# Editing a nanobody against a Clostridium DUF1657 protein

The surface this nanobody covered, on a DUF1657 domain-containing protein from Clostridium, was built from helices. Aspartates and glutamates lay among methionine, leucine and isoleucine side chains, with glycine and alanine in between.

Target sequence: MNCYEAMKRMLEIDSKMLELGKLLANAKTVDDKARYEASIDTLELEFIKLKHQLQFTELNTNNPLNL

Starting nanobody: QVQLVETGGGLVQPGGSLRLSCTASGFTLSGYVSRWVRQAPGKGLEWLSGISADDGSTTYADSVKGRFTISRDNAKNTLYLQMNSLQPDDTAVYFCAAREPVTKDNPNVPQLKSYWGQGTQVTVSS

Modelled complex:
Amino acid sequence: MNCYEAMKRMLEIDSKMLELGKLLANAKTVDDKARYEASIDTLELEFIKLKHQLQFTELNTNNPLNL
Amino acid sequence: QVQLVETGGGLVQPGGSLRLSCTASGFTLSGYVSRWVRQAPGKGLEWLSGISADDGSTTYADSVKGRFTISRDNAKNTLYLQMNSLQPDDTAVYFCAAREPVTKDNPNVPQLKSYWGQGTQVTVSS
């Protein structure tokens, strides 16, 4: 996955976490709340992984074509 | 300033038990949604357990239900994970995390404060 694709995925993750936050705020059952919380945590961890990949790529890349 | 630090990892034999600790500094843990997550070698991240900020209710992934127990000691500002009946498949780096709760007034998750620990290694091996 290149830098451009990683940045696009990070934006998608932010949008998904926004939607999950709205669902969580209005959830009626313990099971739904738990499911939304687990989904948010999984997305947040993916976001952190992509962020670290971009930081490593910026330090080690010299070619924008490998985006 | 703000920190989560995991301790208590190590080497344990199959069938054994281990208790992980996660101490928060710079903020009050009970006001946050607290969780444990693990990453096995060469695998993705697996959510394990969480404890709610508001009523302290706990949830567990099916893979650990009945074997793992999450708890929080508010006086020590510390989150725990008691792990029983450990098997080689439980070998992983274990992370704790704390996030501000979602509320109807503030459901914007990307803007909520979220903190992660550095992880502690648990190895289950004969």
């Amino acid at each position: 996955m290149n830098c451009y694709e990683a940045m696009k995925r990070m934006l998608e993750i932010d949008s998904k976490m926004l939607e999950l936050g709205k669902l969580l705020a209005n959830a009626k059952t313990v099971d739904d709340k738990a499911r939304y919380e687990a989904s948010i945590d999984t997305l947040e961890l993916e976001f952190i992984k992509l962020k670290h990949q971009l930081q490593f790529t910026e330090l080690n890349t010299n070619n924008p074509l490998n985006l | 300033q703000v920190q989560l630090v995991e301790t208590g990892g190590g080497l344990v034999q199959p069938g054994g038990s281990l208790r992980l600790s996660c101490t928060a500094s710079g903020f009050t843990l009970s006001g946050y949604v607290s969780r444990w997550v693990r990453q096995a070698p060469g695998k993705g991240l697996e959510w394990l357990s969480g404890i709610s900020a508001d009523d302290g209710s706990t949830t567990y992934a099916d893979s650990v239900k009945g074997r793992f127990t999450i708890s929080r000691d508010n006086a020590k500002n510390t989150l725990y994970l008691q792990m029983n009946s450990l098997q080689p498949d439980d070998t992983a780096v274990y992370f704790c995390a704390a996030r501000e709760p979602v509320t109807k007034d503030n459901p914007n998750v990307p803007q909520l404060k979220s903190y992660w620990g550095q992880g502690t290694q648990v190895t289950v091996s004969s």

Every structure and binding verdict here came from computation, not from experiment. Residues are numbered sequentially along each chain, without an antibody numbering scheme. Each mutant was built on the current lead, the best design up to that point.

## R35→Y and P107→D

Together, R35→Y and P107→D were predicted to be unfavorable for binding. In CDR1, R35 had formed salt bridges with the target's D41 and E44, while P107 in CDR3 only grazed the surface. The mutant could not be placed reliably, but shifting the charge toward negative plausibly suited this acidic site poorly.

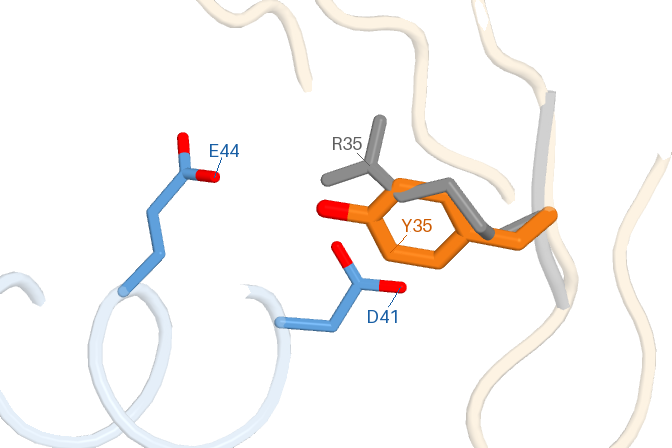
R35→Y overlaid on the earlier pose, with the old side chain gray, the new one orange, and target D41 and E44 blue. Here and below, any dashes link polar atoms that lie close in one sampled model; a bond that most other predictions lack is treated as absent in the text.

## T59→Y

Introduced into the current lead, T59→Y produced no net change in modelled binding. The larger CDR2 side chain kept threonine's contact with target A34 and also reached V30, apparently to little benefit. Threonine stayed.

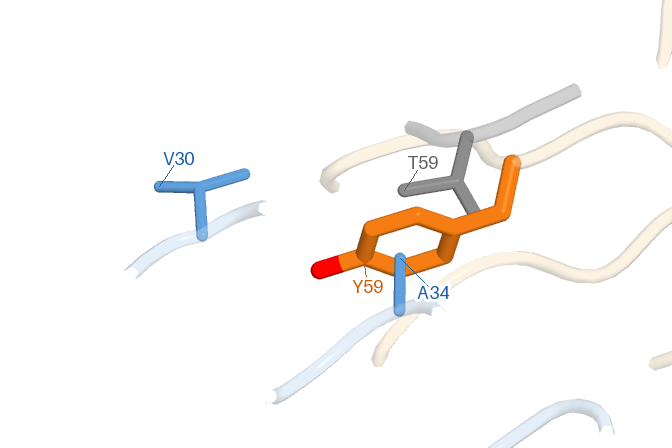
T59→Y beside target V30 and A34.

## R35→A and R99→P

With R35→A and R99→P, predicted affinity decreased sharply. Both arginines had paired with target acids, R35 with D41 and E44, and CDR3's R99 with E37. No dependable binding arrangement emerged. Lost charge pairing was a likely cause, though proline may also have distorted the loop.

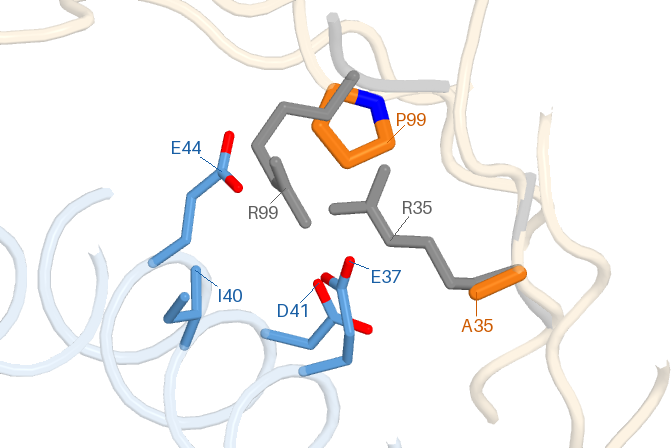
R35→A and R99→P overlaid on the earlier pose, with target E37, I40, D41 and E44.

## V33→T and P110→L

V33→T and P110→L were evaluated together, and the computed call was favorable. Position 33 in CDR1 only brushed target E37, before and after. In CDR3, leucine kept proline's contacts with target D14 and M17 and exchanged L18 for F47, while several contacts shifted elsewhere. Reaching an aromatic ring with a longer nonpolar side chain may have helped, although this mutant could not separate the edits. Both entered the current lead.

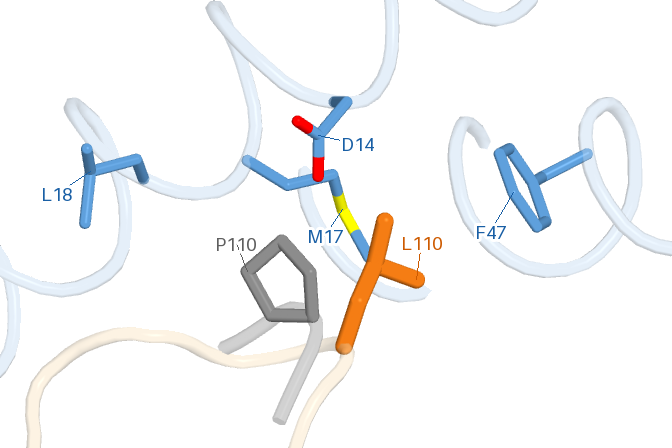
P110→L among target D14, M17, L18 and F47.

## V109→P

V109→P was favorable for predicted binding and was carried forward. Proline retained valine's packing against target M17 and I40 and added G21. Its neighbor N108 gained a hydrogen bond to target D14, although other CDR3 residues lost contact with G21 and A25. Proline restricts the backbone, so it may have steadied a loop shape that fitted the helix.

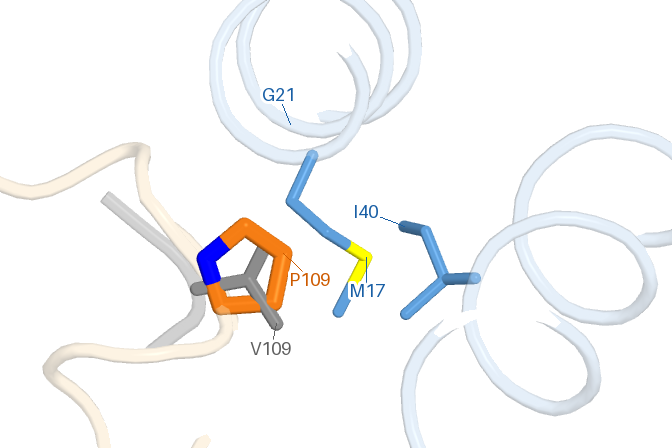
V109→P with target M17, G21 and I40.

## T59→Y and L110→F

Added to the current lead, T59→Y and L110→F left expected binding about the same. Tyrosine extended from target V30 to K33 and A34, and phenylalanine added target E44 to leucine's contacts. However, the binder's N108 lost its hydrogen bond to target D14, perhaps offsetting the extra packing. Neither edit was kept.

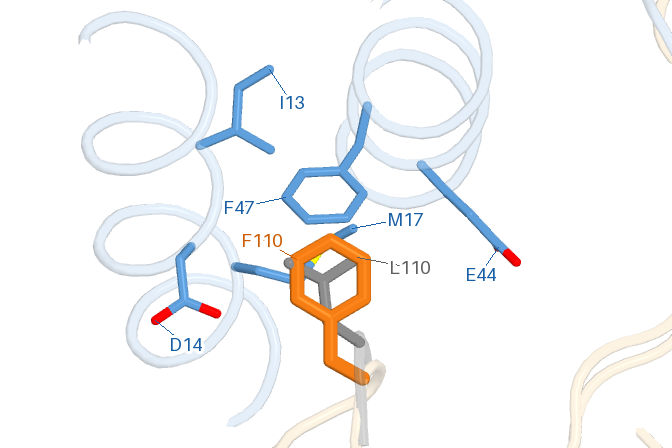
L110→F amid target I13, D14, M17, E44 and F47.

## K104→S and N108→K

The modelled affinity of the K104→S, N108→K mutant fell steeply. These CDR3 residues had made hydrogen bonds, K104 to target N26 and N108 to target D14, and both bonds disappeared. Serine scarcely reached target A25, and the new lysine rested on L18 without pairing with D14. Placing a positive charge near an acid did not guarantee a salt bridge.

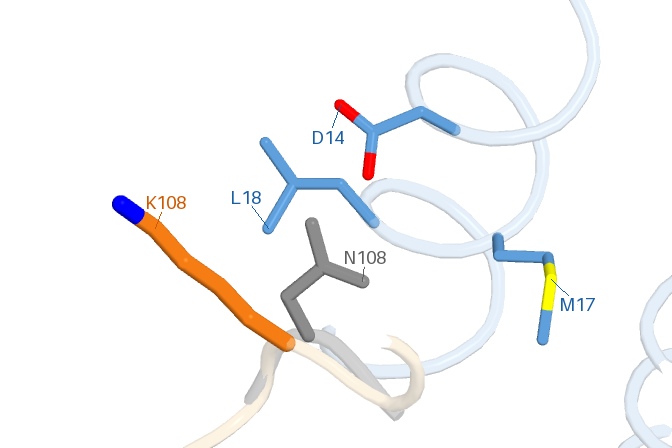
N108→K near target D14, M17 and L18.

## R99→K

When R99→K was assessed, the prediction was strongly unfavorable. In the current lead, R99 bridged target E37, D41 and E44, whereas lysine held only E44. The binder's N108 also lost its bond to target D14. Since the charge was unchanged, the likely difference was arginine's broad guanidinium group, which can engage several carboxylates at once.

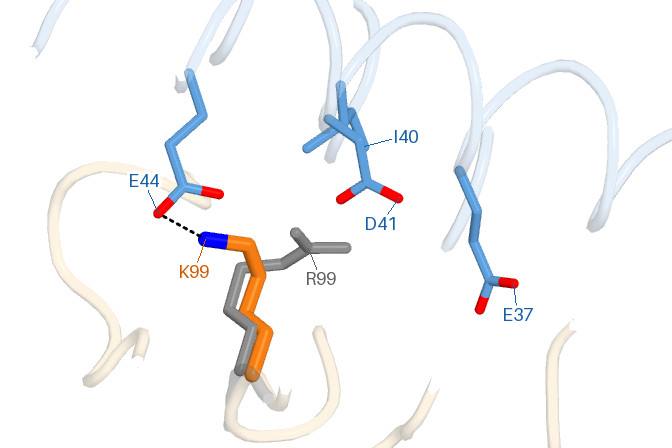
R99→K facing target E37, I40, D41 and E44.

## R35→H and S114→N

R35→H with S114→N was highly unfavorable for computed binding. Histidine still lay against target D41, but the salt bridges to D41 and E44 vanished. At CDR3 position 114, asparagine preserved serine's hydrogen bond to E44. Histidine, shorter than arginine and mostly uncharged, was therefore the likelier culprit, though neither edit was tried alone.

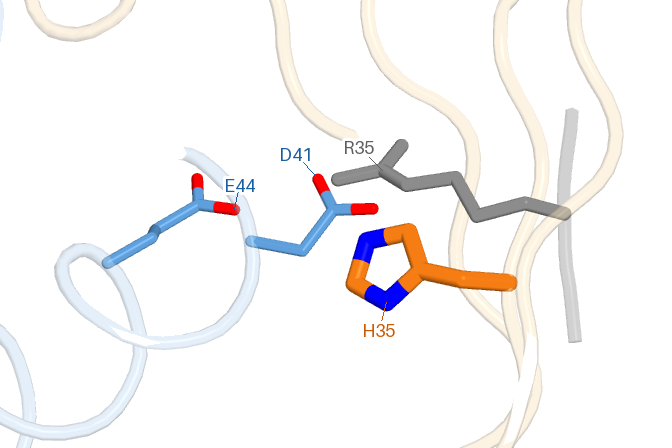
R35→H next to target D41 and E44.

## L110→G

In the current lead, L110→G produced a loss in predicted binding. Leucine had nestled against target I13, D14, M17 and F47, while glycine only skimmed M17. Removing the side chain probably uncovered this largely nonpolar patch and loosened the loop, where N108 lost its hydrogen bond.

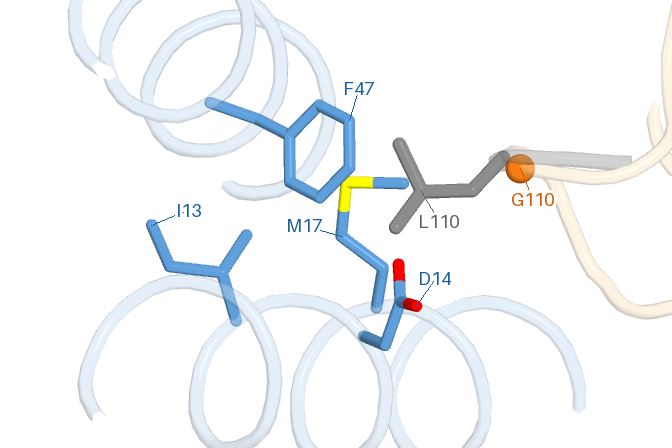
L110→G with target I13, D14, M17 and F47.

## V102→L

The V102→L mutant's expected affinity dropped substantially. This CDR3 valine had sat against target L24 and A25. Leucine touched G21 and L24 instead, and the binder's P107 lost contact with target K22. The longer side chain seemed to fit the spot poorly despite its similar chemistry.

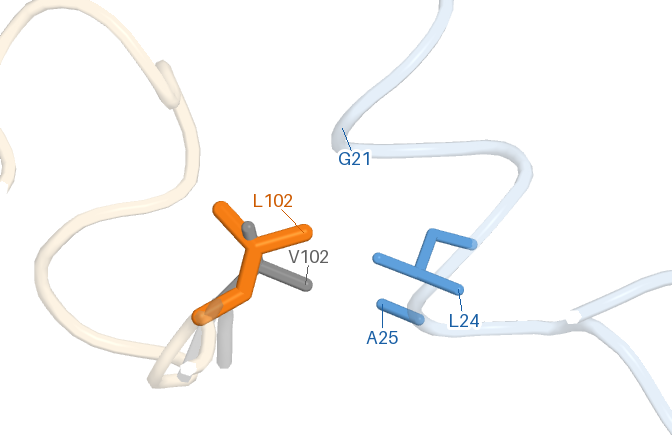
V102→L against target G21, L24 and A25.

## V102→S

V102→S was evaluated next, and the computed verdict was strongly unfavorable. Small, polar serine contacted only target G21, giving up L24 and A25. Taken with the leucine result, this suggested that the position needed both valine's nonpolar character and its compact, branched shape.

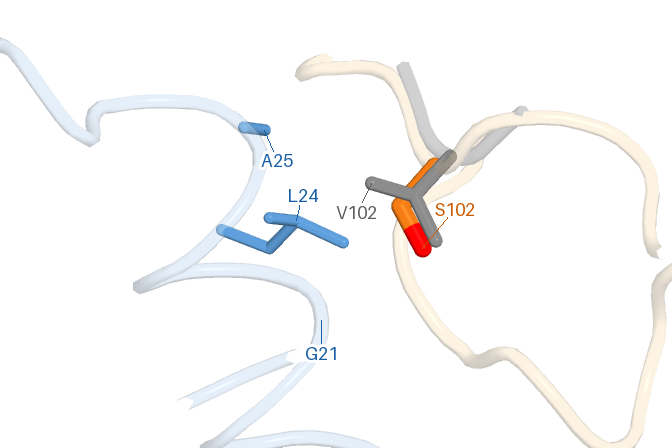
V102→S beside target G21, L24 and A25.

## T33→S

T33→S was neutral for modelled binding and was not retained. Serine formed a hydrogen bond with target E37, which threonine had hardly reached. Such a bond may merely have replaced one with water, yielding little net gain.

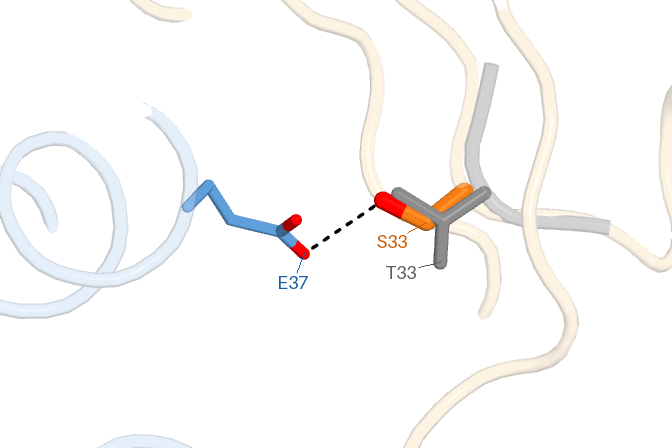
T33→S near target E37.

## T58→I

Introduced into the current lead, T58→I produced a gain in predicted binding and was kept. Neither side chain at this CDR2 position made lasting contact with the target. Elsewhere, the binder's L45 gained contact with target D41, while the binder's R35 lost its packing on D41 and its salt bridge to E44. These shifts did not explain the improvement.

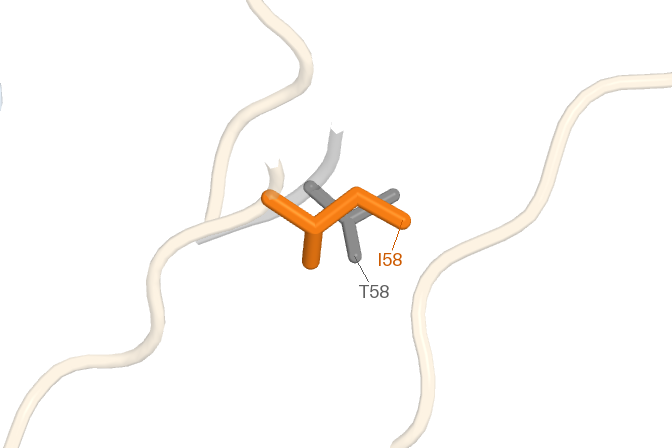
T58→I, with no target residue close enough to draw.

## L110→N

Computed affinity decreased for the L110→N mutant. Asparagine made a hydrogen bond to target D14 and still touched M17, but it lost F47, and the binder's N108 gave up its own bond to D14. As with glycine, the result pointed to a preference for nonpolar bulk here.

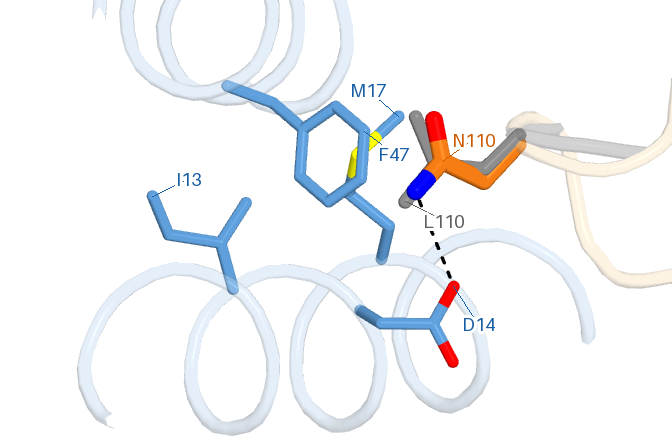
L110→N among target I13, D14, M17 and F47.

## N108→M

For N108→M, the predicted effect on binding was strongly unfavorable. Methionine lay against target D14 and L18 but could not replace asparagine's hydrogen bond to D14. Covering a carboxylate without offering it a polar partner was probably costly.

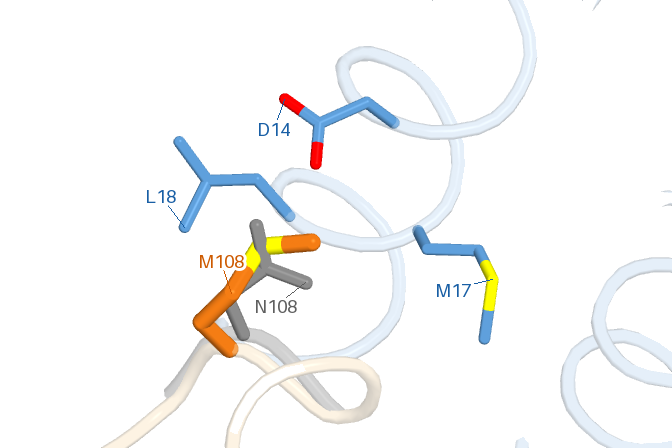
N108→M with target D14, M17 and L18.

## The resulting design and the target's preferences

The best design carried V33→T, T58→I, V109→P and P110→L. It was predicted to bind far better than the starting nanobody, with a confidently modelled interface.

Final nanobody: QVQLVETGGGLVQPGGSLRLSCTASGFTLSGYTSRWVRQAPGKGLEWLSGISADDGSITYADSVKGRFTISRDNAKNTLYLQMNSLQPDDTAVYFCAAREPVTKDNPNPLQLKSYWGQGTQVTVSS

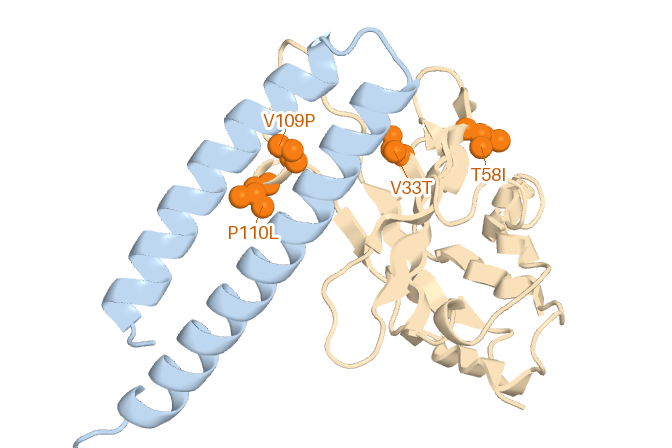
The final complex, with the target pale blue, the binder pale orange, and side chains that differ from the start as orange spheres.

The predictions favored arginines at binder positions 35 and 99, facing the target's acidic E37, D41 and E44. Along CDR3, they favored compact valine at 102 against target L24 and A25, asparagine at 108 bonding to D14, proline at 109 over M17, G21 and I40, and a sizeable nonpolar residue such as leucine at 110, reaching F47. The binder's framework residues L45, W47 and W116 supplied further packing but were never edited. Isoleucine was preferred at 58 for unclear reasons, while 33 and 59 tolerated the alternatives tried.

The models argued against replacing the arginines (even with lysine at 99), lengthening position 102 or making it polar, removing the hydrogen bond at 108, and putting a tiny or polar residue at 110. Matching each patch in shape and chemistry appeared to matter more than simply adding contacts.